# Shaping a minibinder against a plant leucine-rich repeat protein

A tyrosine sits in a loop near the start of our target's chain, part of a site rich in aromatic rings and asparagines. The target is a leucine-rich repeat-containing N-terminal plant-type domain-containing protein from Brassicaceae, possibly just one domain of it.

Here is the target: MSSPQLSKLDFSYNDFSGHIFQGLGRCLRLSVLRAGFNNLSGEIPSDIYNLSKLEQLFLPANQLTGKIDNNITRLKKLTSLELYFNHLEGEIPMDIGKLSSLQLHINNLTGLRALAF

And here is our starting minibinder, 68 residues long: MTREELRELAAEVWAEKFEEHPDDPRLASSYAAKKSVRAIINEGEDPDYAADIVLEVAEEFLDELEAQ

Structure prediction before any mutation:
């Protein structure tokens, strides 16, 4: 799981269902995690916040629930966070601005505002 | 297909899903996003380009819905 070769995972644009793997936080070299446009459900696993090298988190258009965890601000290399078209709730963590290169896509969607993220 | 034709294709899917799910706009949006991206990919387009188009269409569609 922590292979030196594994730095990028992209499962986007498929029909995967179920929950995001609980063990992804052990892939410590991961810089890109993309699983957008699937049928994933459940919450974003808290061990994702162990991925200190993560630069891109792309999970739009799934059925993810729960809140954006304040621990997302601990991902100091994160430059792209895309979570639009899910069932996320709550407020965007106030500290996301301290990751100043992150703002590119967080609020790209939702005239409905009922599920901005 | 041109970008405009792809946008019209996506908009048709968005209208269809909101007609099918009139009381659940979150579900309608989820189905519309996935089906419209798939439709554009099936035309031979790059998936990230398809997602960009769908995001534009979604913003316009939802803004028009709120204006009514």
């Amino acid at each position: 799981m922590s292979s030196p070769q594994l730095s990028k995972l992209d499962f986007s644009y498929n029909d995967f269902s179920g929950h995001i793997f609980q063990g992804l936080g052990r892939c410590l070299r991961l810089s890109v995690l993309r699983a957008g446009f699937n049928n994933l459900s459940g919450e974003i696993p808290s061990d994702i916040y162990n991925l200190s090298k993560l630069e891109q988190l792309f999970l739009p258009a799934n059925q993810l629930t729960g809140k954006i965890d304040n621990n997302i601000t601990r991902l100091k290399k994160l430059t792209s966070l895309e979570l639009y078209f899910n069932h996320l709730e709550g407020e965007i963590p106030m500290d996301i601005g301290k990751l100043s290169s992150l703002q590119l896509h967080i609020n790209n969607l939702t005239g409905l505002r009922a599920l901005a993220f | 297909m041109t970008r405009e034709e792809l946008r019209e294709l996506a908009a048709e899917v968005w209208a269809e899903k909101f007609e099918e799910h009139p009381d659940d706009p979150r579900l309608a949006s989820s189905y519309a996003a996935k089906k419209s991206v798939r439709a554009i990919i099936n035309e031979g387009e790059d998936p990230d380009y398809a997602a960009d188009i769908v995001l534009e269409v979604a913003e316009e569609f939802l803004d028009e819905l709120e204006a009514q």

Every structure and binding outcome we discuss is computed, with none measured.

At the outset, the binder's second and third helices cover target Tyr13 and Phe37, while binder Trp14, Ala33 and Ala58 gather around target Phe85. Each trial alters the best design so far, which we call the working design.

## p.Val37Leu

We begin in helix 2 with p.Val37Leu, which is predicted to be severely damaging. Valine rests against target Tyr13 and Phe37, whereas the leucine variant cannot be placed reliably. Both residues are hydrophobic, so the longer side chain probably fails on shape.

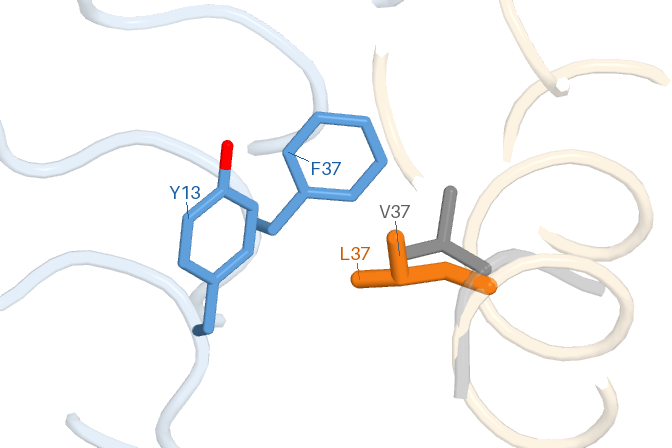
Binder p.Val37Leu beside target Tyr13 and Phe37, with the old side chain gray, the new one orange and target residues blue. The close-ups each come from a single predicted structure, whose polar contacts are dashed; only those that persist from model to model count as bonds in the text.

## p.Asp48Pro and p.Leu62Asn

With p.Asp48Pro and p.Leu62Asn in helix 3, predicted binding is far weaker, and no convincing complex emerges. Binder Asp48 normally makes a hydrogen bond to target Tyr13 and a salt bridge to target Arg34, while Leu62 has no stable partner. Proline can replace neither bond, though either substitution could contribute to the loss.

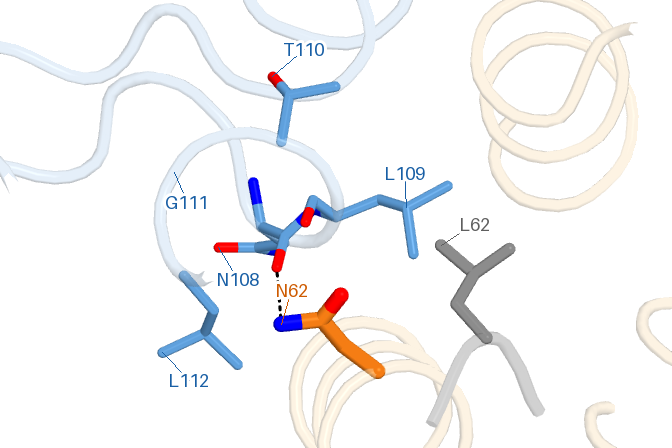
Binder p.Leu62Asn with target Asn108 through Leu112.

## p.Arg26Phe, p.Ser30Phe, p.Asp48Leu and p.Ala58Leu

Combining p.Arg26Phe and p.Ser30Phe in helix 2 with p.Asp48Leu and p.Ala58Leu in helix 3 is computed to be highly unfavorable. The binder's placement becomes uncertain. We give up the Asp48 bonds and Arg26's hydrogen bond to the target Ala114 backbone, while adding bulk near target Gln63 and Phe85. We cannot separate these effects.

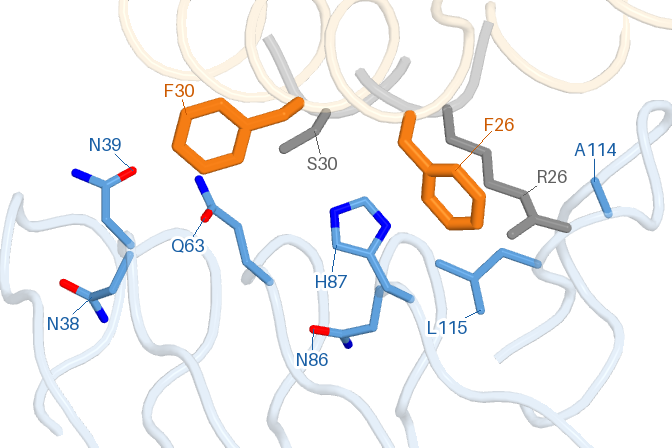
Binder p.Arg26Phe and p.Ser30Phe, overlaid on the earlier pose, with target Gln63, His87, Ala114 and Leu115.

## p.Leu62Thr

For p.Leu62Thr, the predicted effect is negative. Threonine grazes target Asn108 and Leu109, where leucine holds no lasting contact, so contacts do not explain the loss. Threonine's poorer fit to helices might.

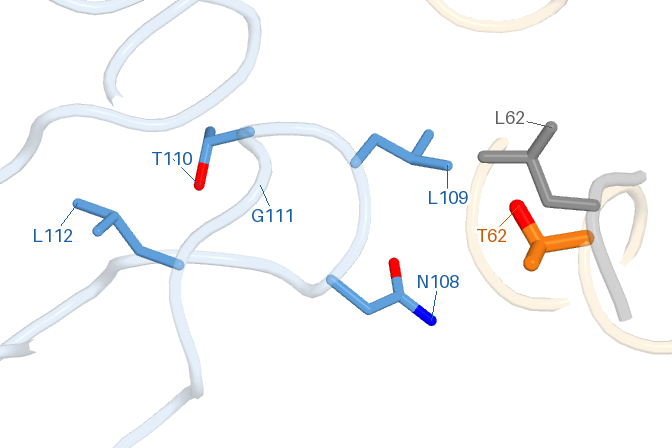
Binder p.Leu62Thr with target Asn108 through Leu112.

## p.Leu62Lys

With p.Leu62Lys, predicted affinity decreases. The binder shifts, and lysine, like leucine, finds no regular partner. Lysine suits helices well, so lost hydrophobicity may better explain both single substitutions here.

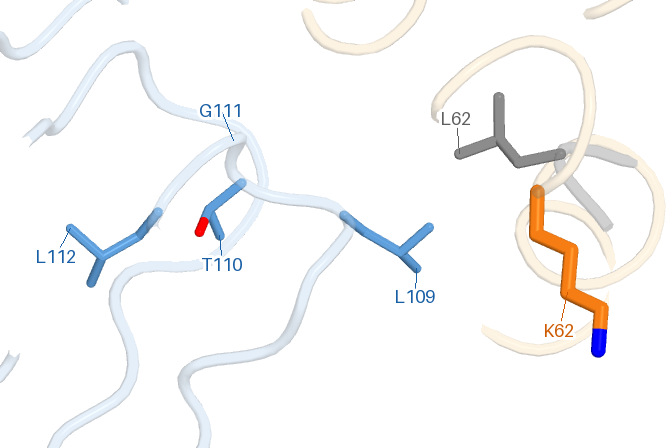
Binder p.Leu62Lys with target Leu109 through Leu112.

## p.Trp14Tyr and p.Asn42Asp

Pairing p.Trp14Tyr in helix 1 with p.Asn42Asp in helix 2 is predicted to be advantageous, and both enter the working design. The contacts offer no reason: tyrosine only brushes target Phe85, which tryptophan lies against, and binder position 42 has no consistent partner either way.

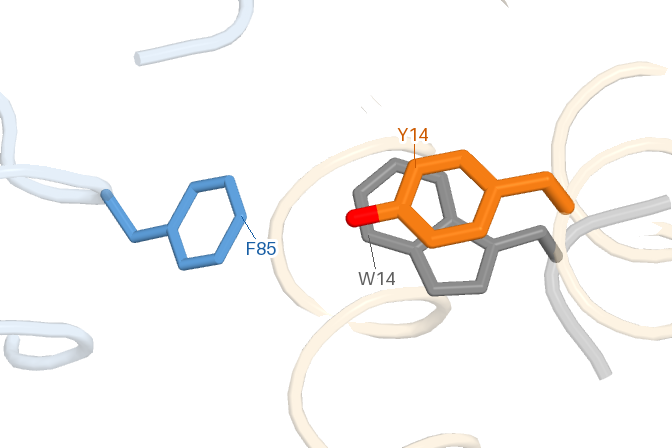
Binder p.Trp14Tyr beside target Phe85.

## p.Ala58Thr

Next comes p.Ala58Thr, and predicted binding is much weaker. Alanine nestles against target Phe85 and Phe117, while threonine keeps only Phe85. A larger, branched side chain with a hydroxyl probably fits poorly beside these rings.

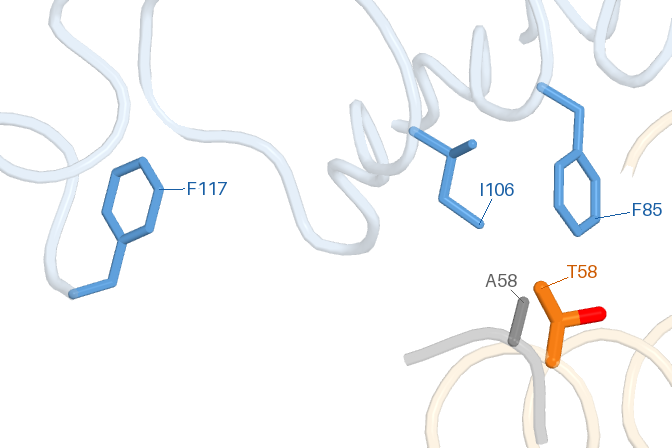
Binder p.Ala58Thr with target Phe85, Ile106 and Phe117.

## p.Ile41Arg

In helix 2, p.Ile41Arg is computed to be unfavorable. Isoleucine lightly touches target Tyr13, and arginine hydrogen-bonds to that residue's backbone. The binder moves, gaining polar links to target Asp15, His105 and Asn107, while binder Arg26 loses its packing against target His87. Extra polar bonds need not help, perhaps because their partners must first shed water.

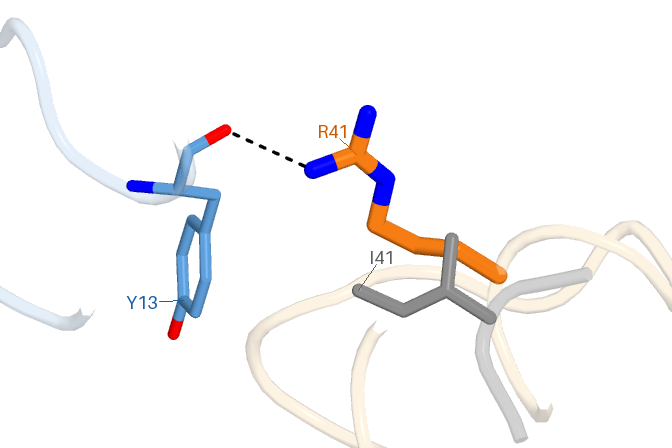
Binder p.Ile41Arg beside target Tyr13.

## p.Arg26Asn and p.Leu62Gly

With p.Arg26Asn and p.Leu62Gly, predicted affinity decreases sharply, leaving no dependable binding arrangement. In the working design, Arg26 hydrogen-bonds to target His87 and meets Leu115, while binder Leu62 now lies against target Leu112, Ala116 and Phe117. Shortening both probably sacrifices these contacts, and glycine may also loosen the helix.

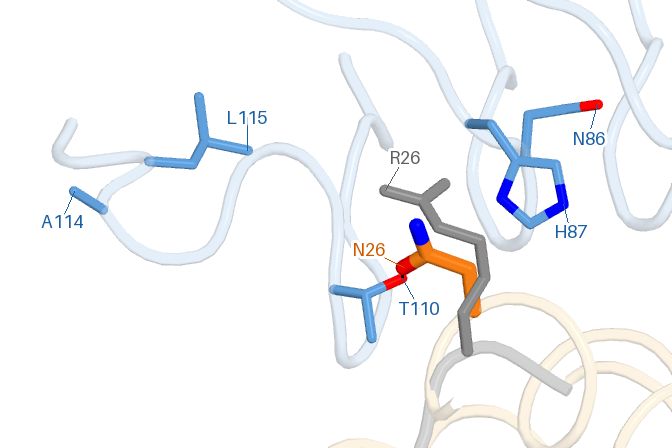
Binder p.Arg26Asn with target Asn86, His87 and Leu115.

## p.Pro25Ile, p.Leu27Phe, p.Ala58Gly and p.Phe61Tyr

Now take p.Pro25Ile and p.Leu27Phe in helix 2, with p.Ala58Gly and p.Phe61Tyr in helix 3. The predicted effect is positive, and we carry all four forward.

Binder Phe27 gains packing against target Gln63, and Ile25 skims target Leu112 where proline skims Leu115. Gly58 retains only a faint touch on target Phe85, and binder position 61 stays unengaged. Elsewhere, binder Lys34 trades hydrogen bonds to target Asn38 and Asn39 for a salt bridge to Asp15. No single substitution can take the credit.

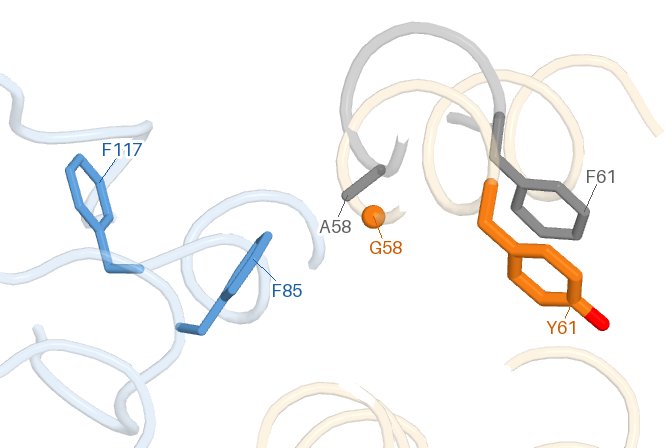
Binder p.Ala58Gly and p.Phe61Tyr with target Phe85 and Phe117.

## p.Leu55Tyr

In helix 3, p.Leu55Tyr is predicted to be tolerated, with essentially no change. Both side chains meet target Tyr84, but tyrosine exchanges target Phe85 for His105 and Ala114. That looks like an even trade, and the working design keeps leucine.

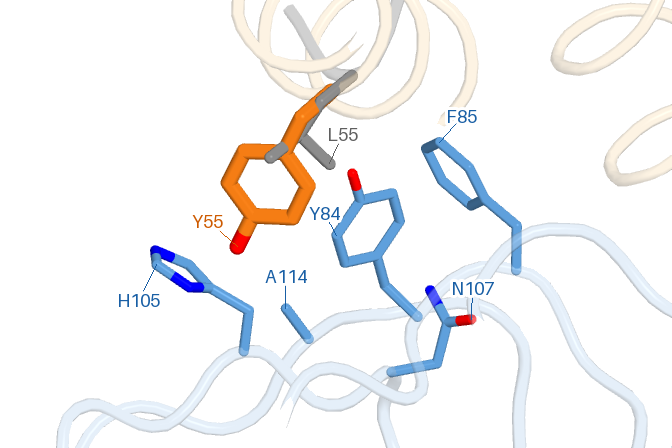
Binder p.Leu55Tyr with target Tyr84, Phe85, His105 and Ala114.

## p.Tyr14Trp

With the reversal p.Tyr14Trp, predicted binding is stronger, and we keep it. The broader ring turns a glancing contact with target Phe85 into fuller packing, a plausible source of the gain. Binder Ile25 also reaches target Leu109, and binder Lys34 leaves target Asp15 to bond with Asn38 and Asn39 again.

This hints that p.Asn42Asp drives the earlier paired gain, although the surrounding sequence has since changed.

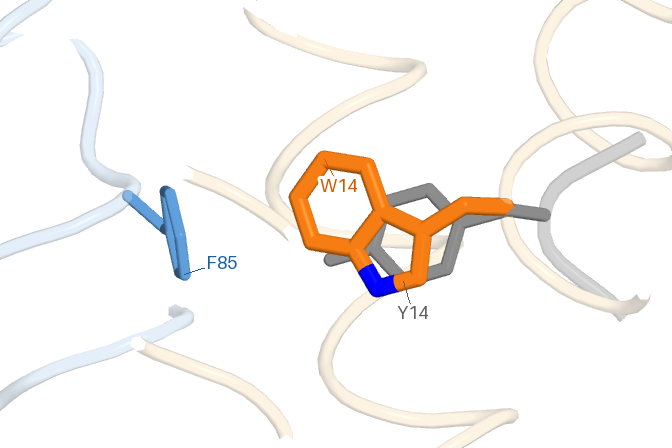
Binder p.Tyr14Trp beside target Phe85.

## p.Ser30Gly, p.Lys34Thr, p.Leu55Ile and p.Glu66Thr

Together, p.Ser30Gly, p.Lys34Thr, p.Leu55Ile and p.Glu66Thr are predicted to be very damaging. In helix 2, Gly30 loosens contact with target Ala61, and Thr34 bonds to the Ala61 backbone in place of target Asn39. In helix 3, Ile55 keeps target Tyr84 but loses Phe85 and His105, while binder position 66 remains marginal. Several losses may add up.

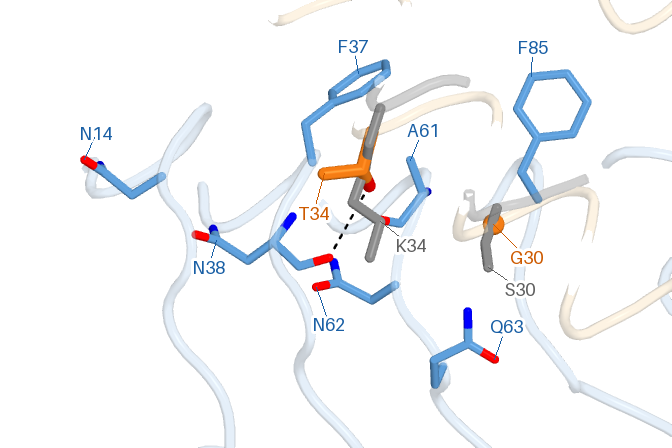
Binder p.Lys34Thr and p.Ser30Gly with target Phe37, Asn38, Ala61 and Phe85.

## p.Ala33Leu and p.Glu59Gln

For p.Ala33Leu in helix 2 and p.Glu59Gln in helix 3, the predicted effect is strongly negative, with no trustworthy placement. Binder Ala33 sits against target Phe85, which Glu59 scarcely reaches. Crowding by leucine is plausible, but the pair does not isolate it.

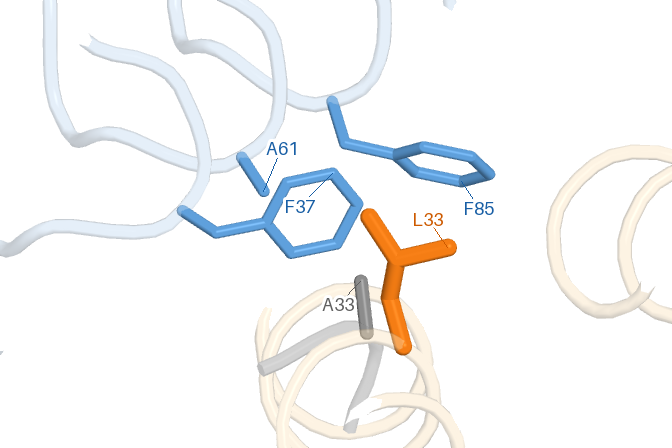
Binder p.Ala33Leu with target Phe37, Ala61 and Phe85.

## p.Lys34Asn

With p.Lys34Asn, predicted binding is weaker. Asparagine keeps contact with target Phe37 and the hydrogen bond to the Asn38 backbone, and adds one to the Ala61 backbone. Yet it loses packing against Asn38 and, like threonine, the bond to Asn39. Lysine's reach seems to matter.

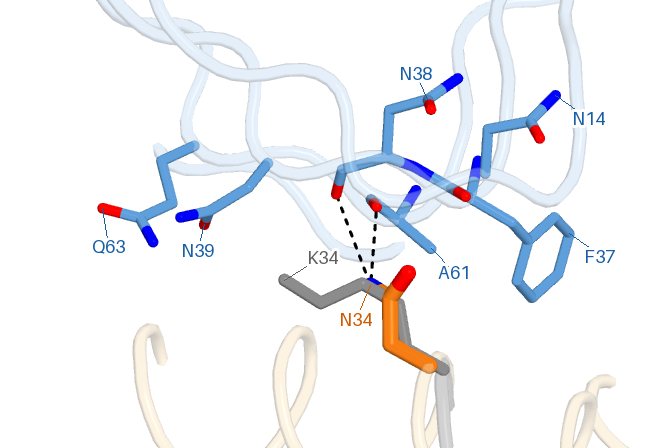
Binder p.Lys34Asn with target Phe37, Asn38, Asn39 and Ala61.

## p.Ala51Phe

In helix 3, p.Ala51Phe is computed to be very unfavorable. Alanine tucks against target Tyr13 and Phe37. Phenylalanine keeps Phe37 but leaves Tyr13 for target Phe58 and Pro60. Although binder Glu59 gains a hydrogen bond to target Tyr84, binder Ser30 and Lys34 lose packing, suggesting that the ring levers helix 2 away.

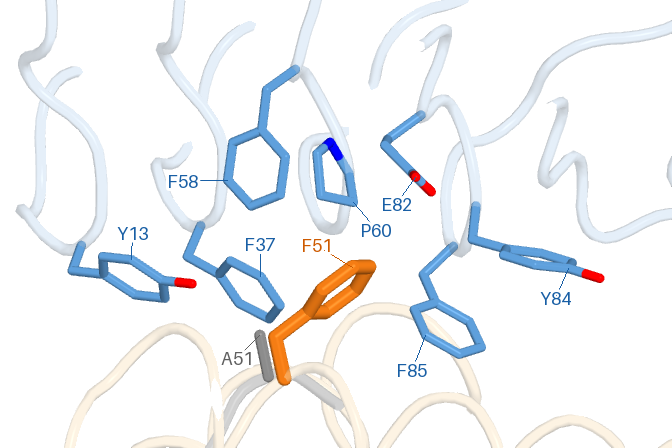
Binder p.Ala51Phe with target Tyr13, Phe37, Phe58 and Pro60.

## p.Ala33Met and p.Glu59Asp

With p.Ala33Met and p.Glu59Asp, predicted affinity decreases greatly, and the complex cannot be modelled with confidence. Even flexible methionine may be too large for alanine's place beside target Phe85. Again, however, binder position 59 changes too.

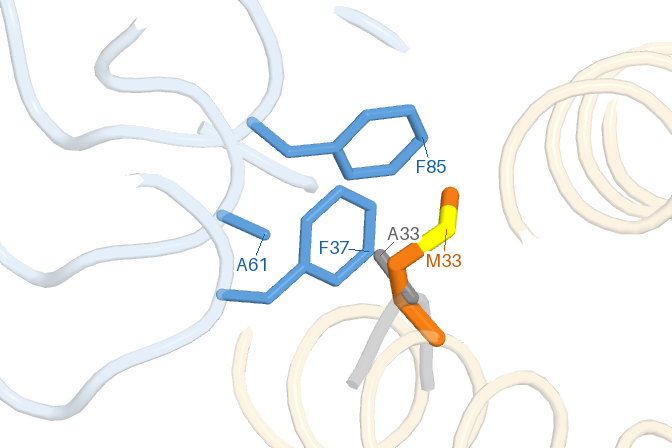
Binder p.Ala33Met with target Phe37, Ala61 and Phe85.

## p.Pro25Ile, p.Leu27Phe, p.Asn42Asp, p.Ala58Gly and p.Phe61Tyr together

These substitutions define the best design overall, reached when Trp14 returns. Its predicted binding is far stronger than the starting design's, and its interface is modelled with confidence.

Here is its sequence: MTREELRELAAEVWAEKFEEHPDDIRFASSYAAKKSVRAIIDEGEDPDYAADIVLEVGEEYLDELEAQ

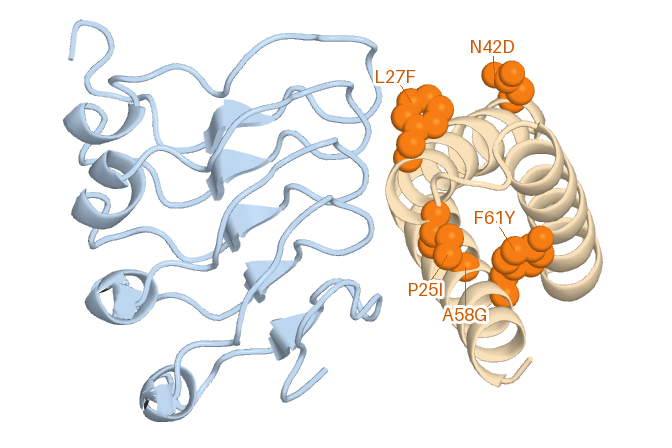
The whole final complex, with the target pale blue, the binder pale orange and side chains that differ from the start as orange spheres.

So what does this target want? The predictions favor compact hydrophobic residues against target Tyr13 and Phe37, supplied by binder Val37 and Ala51, with Ile41 and Pro47 also meeting Tyr13. Beside them, the carboxylate of binder Asp48 links target Tyr13 and Arg34.

Around target Phe85, they favor a broad ring at binder position 14, leucine at 55 (where tyrosine is tolerated), leucine at 62, and apparently very small residues at 33 and 58. Long polar side chains complete the interface, with binder Lys34 reaching target Asn38 and Asn39, and binder Arg26 reaching target His87.

On the binder, the predictions argue against enlarging positions 37, 51, 58 and probably 33, shortening Lys34, placing arginine at 41 or making position 62 polar. Replacing Asp48 or Arg26 also looks risky, though neither is changed alone.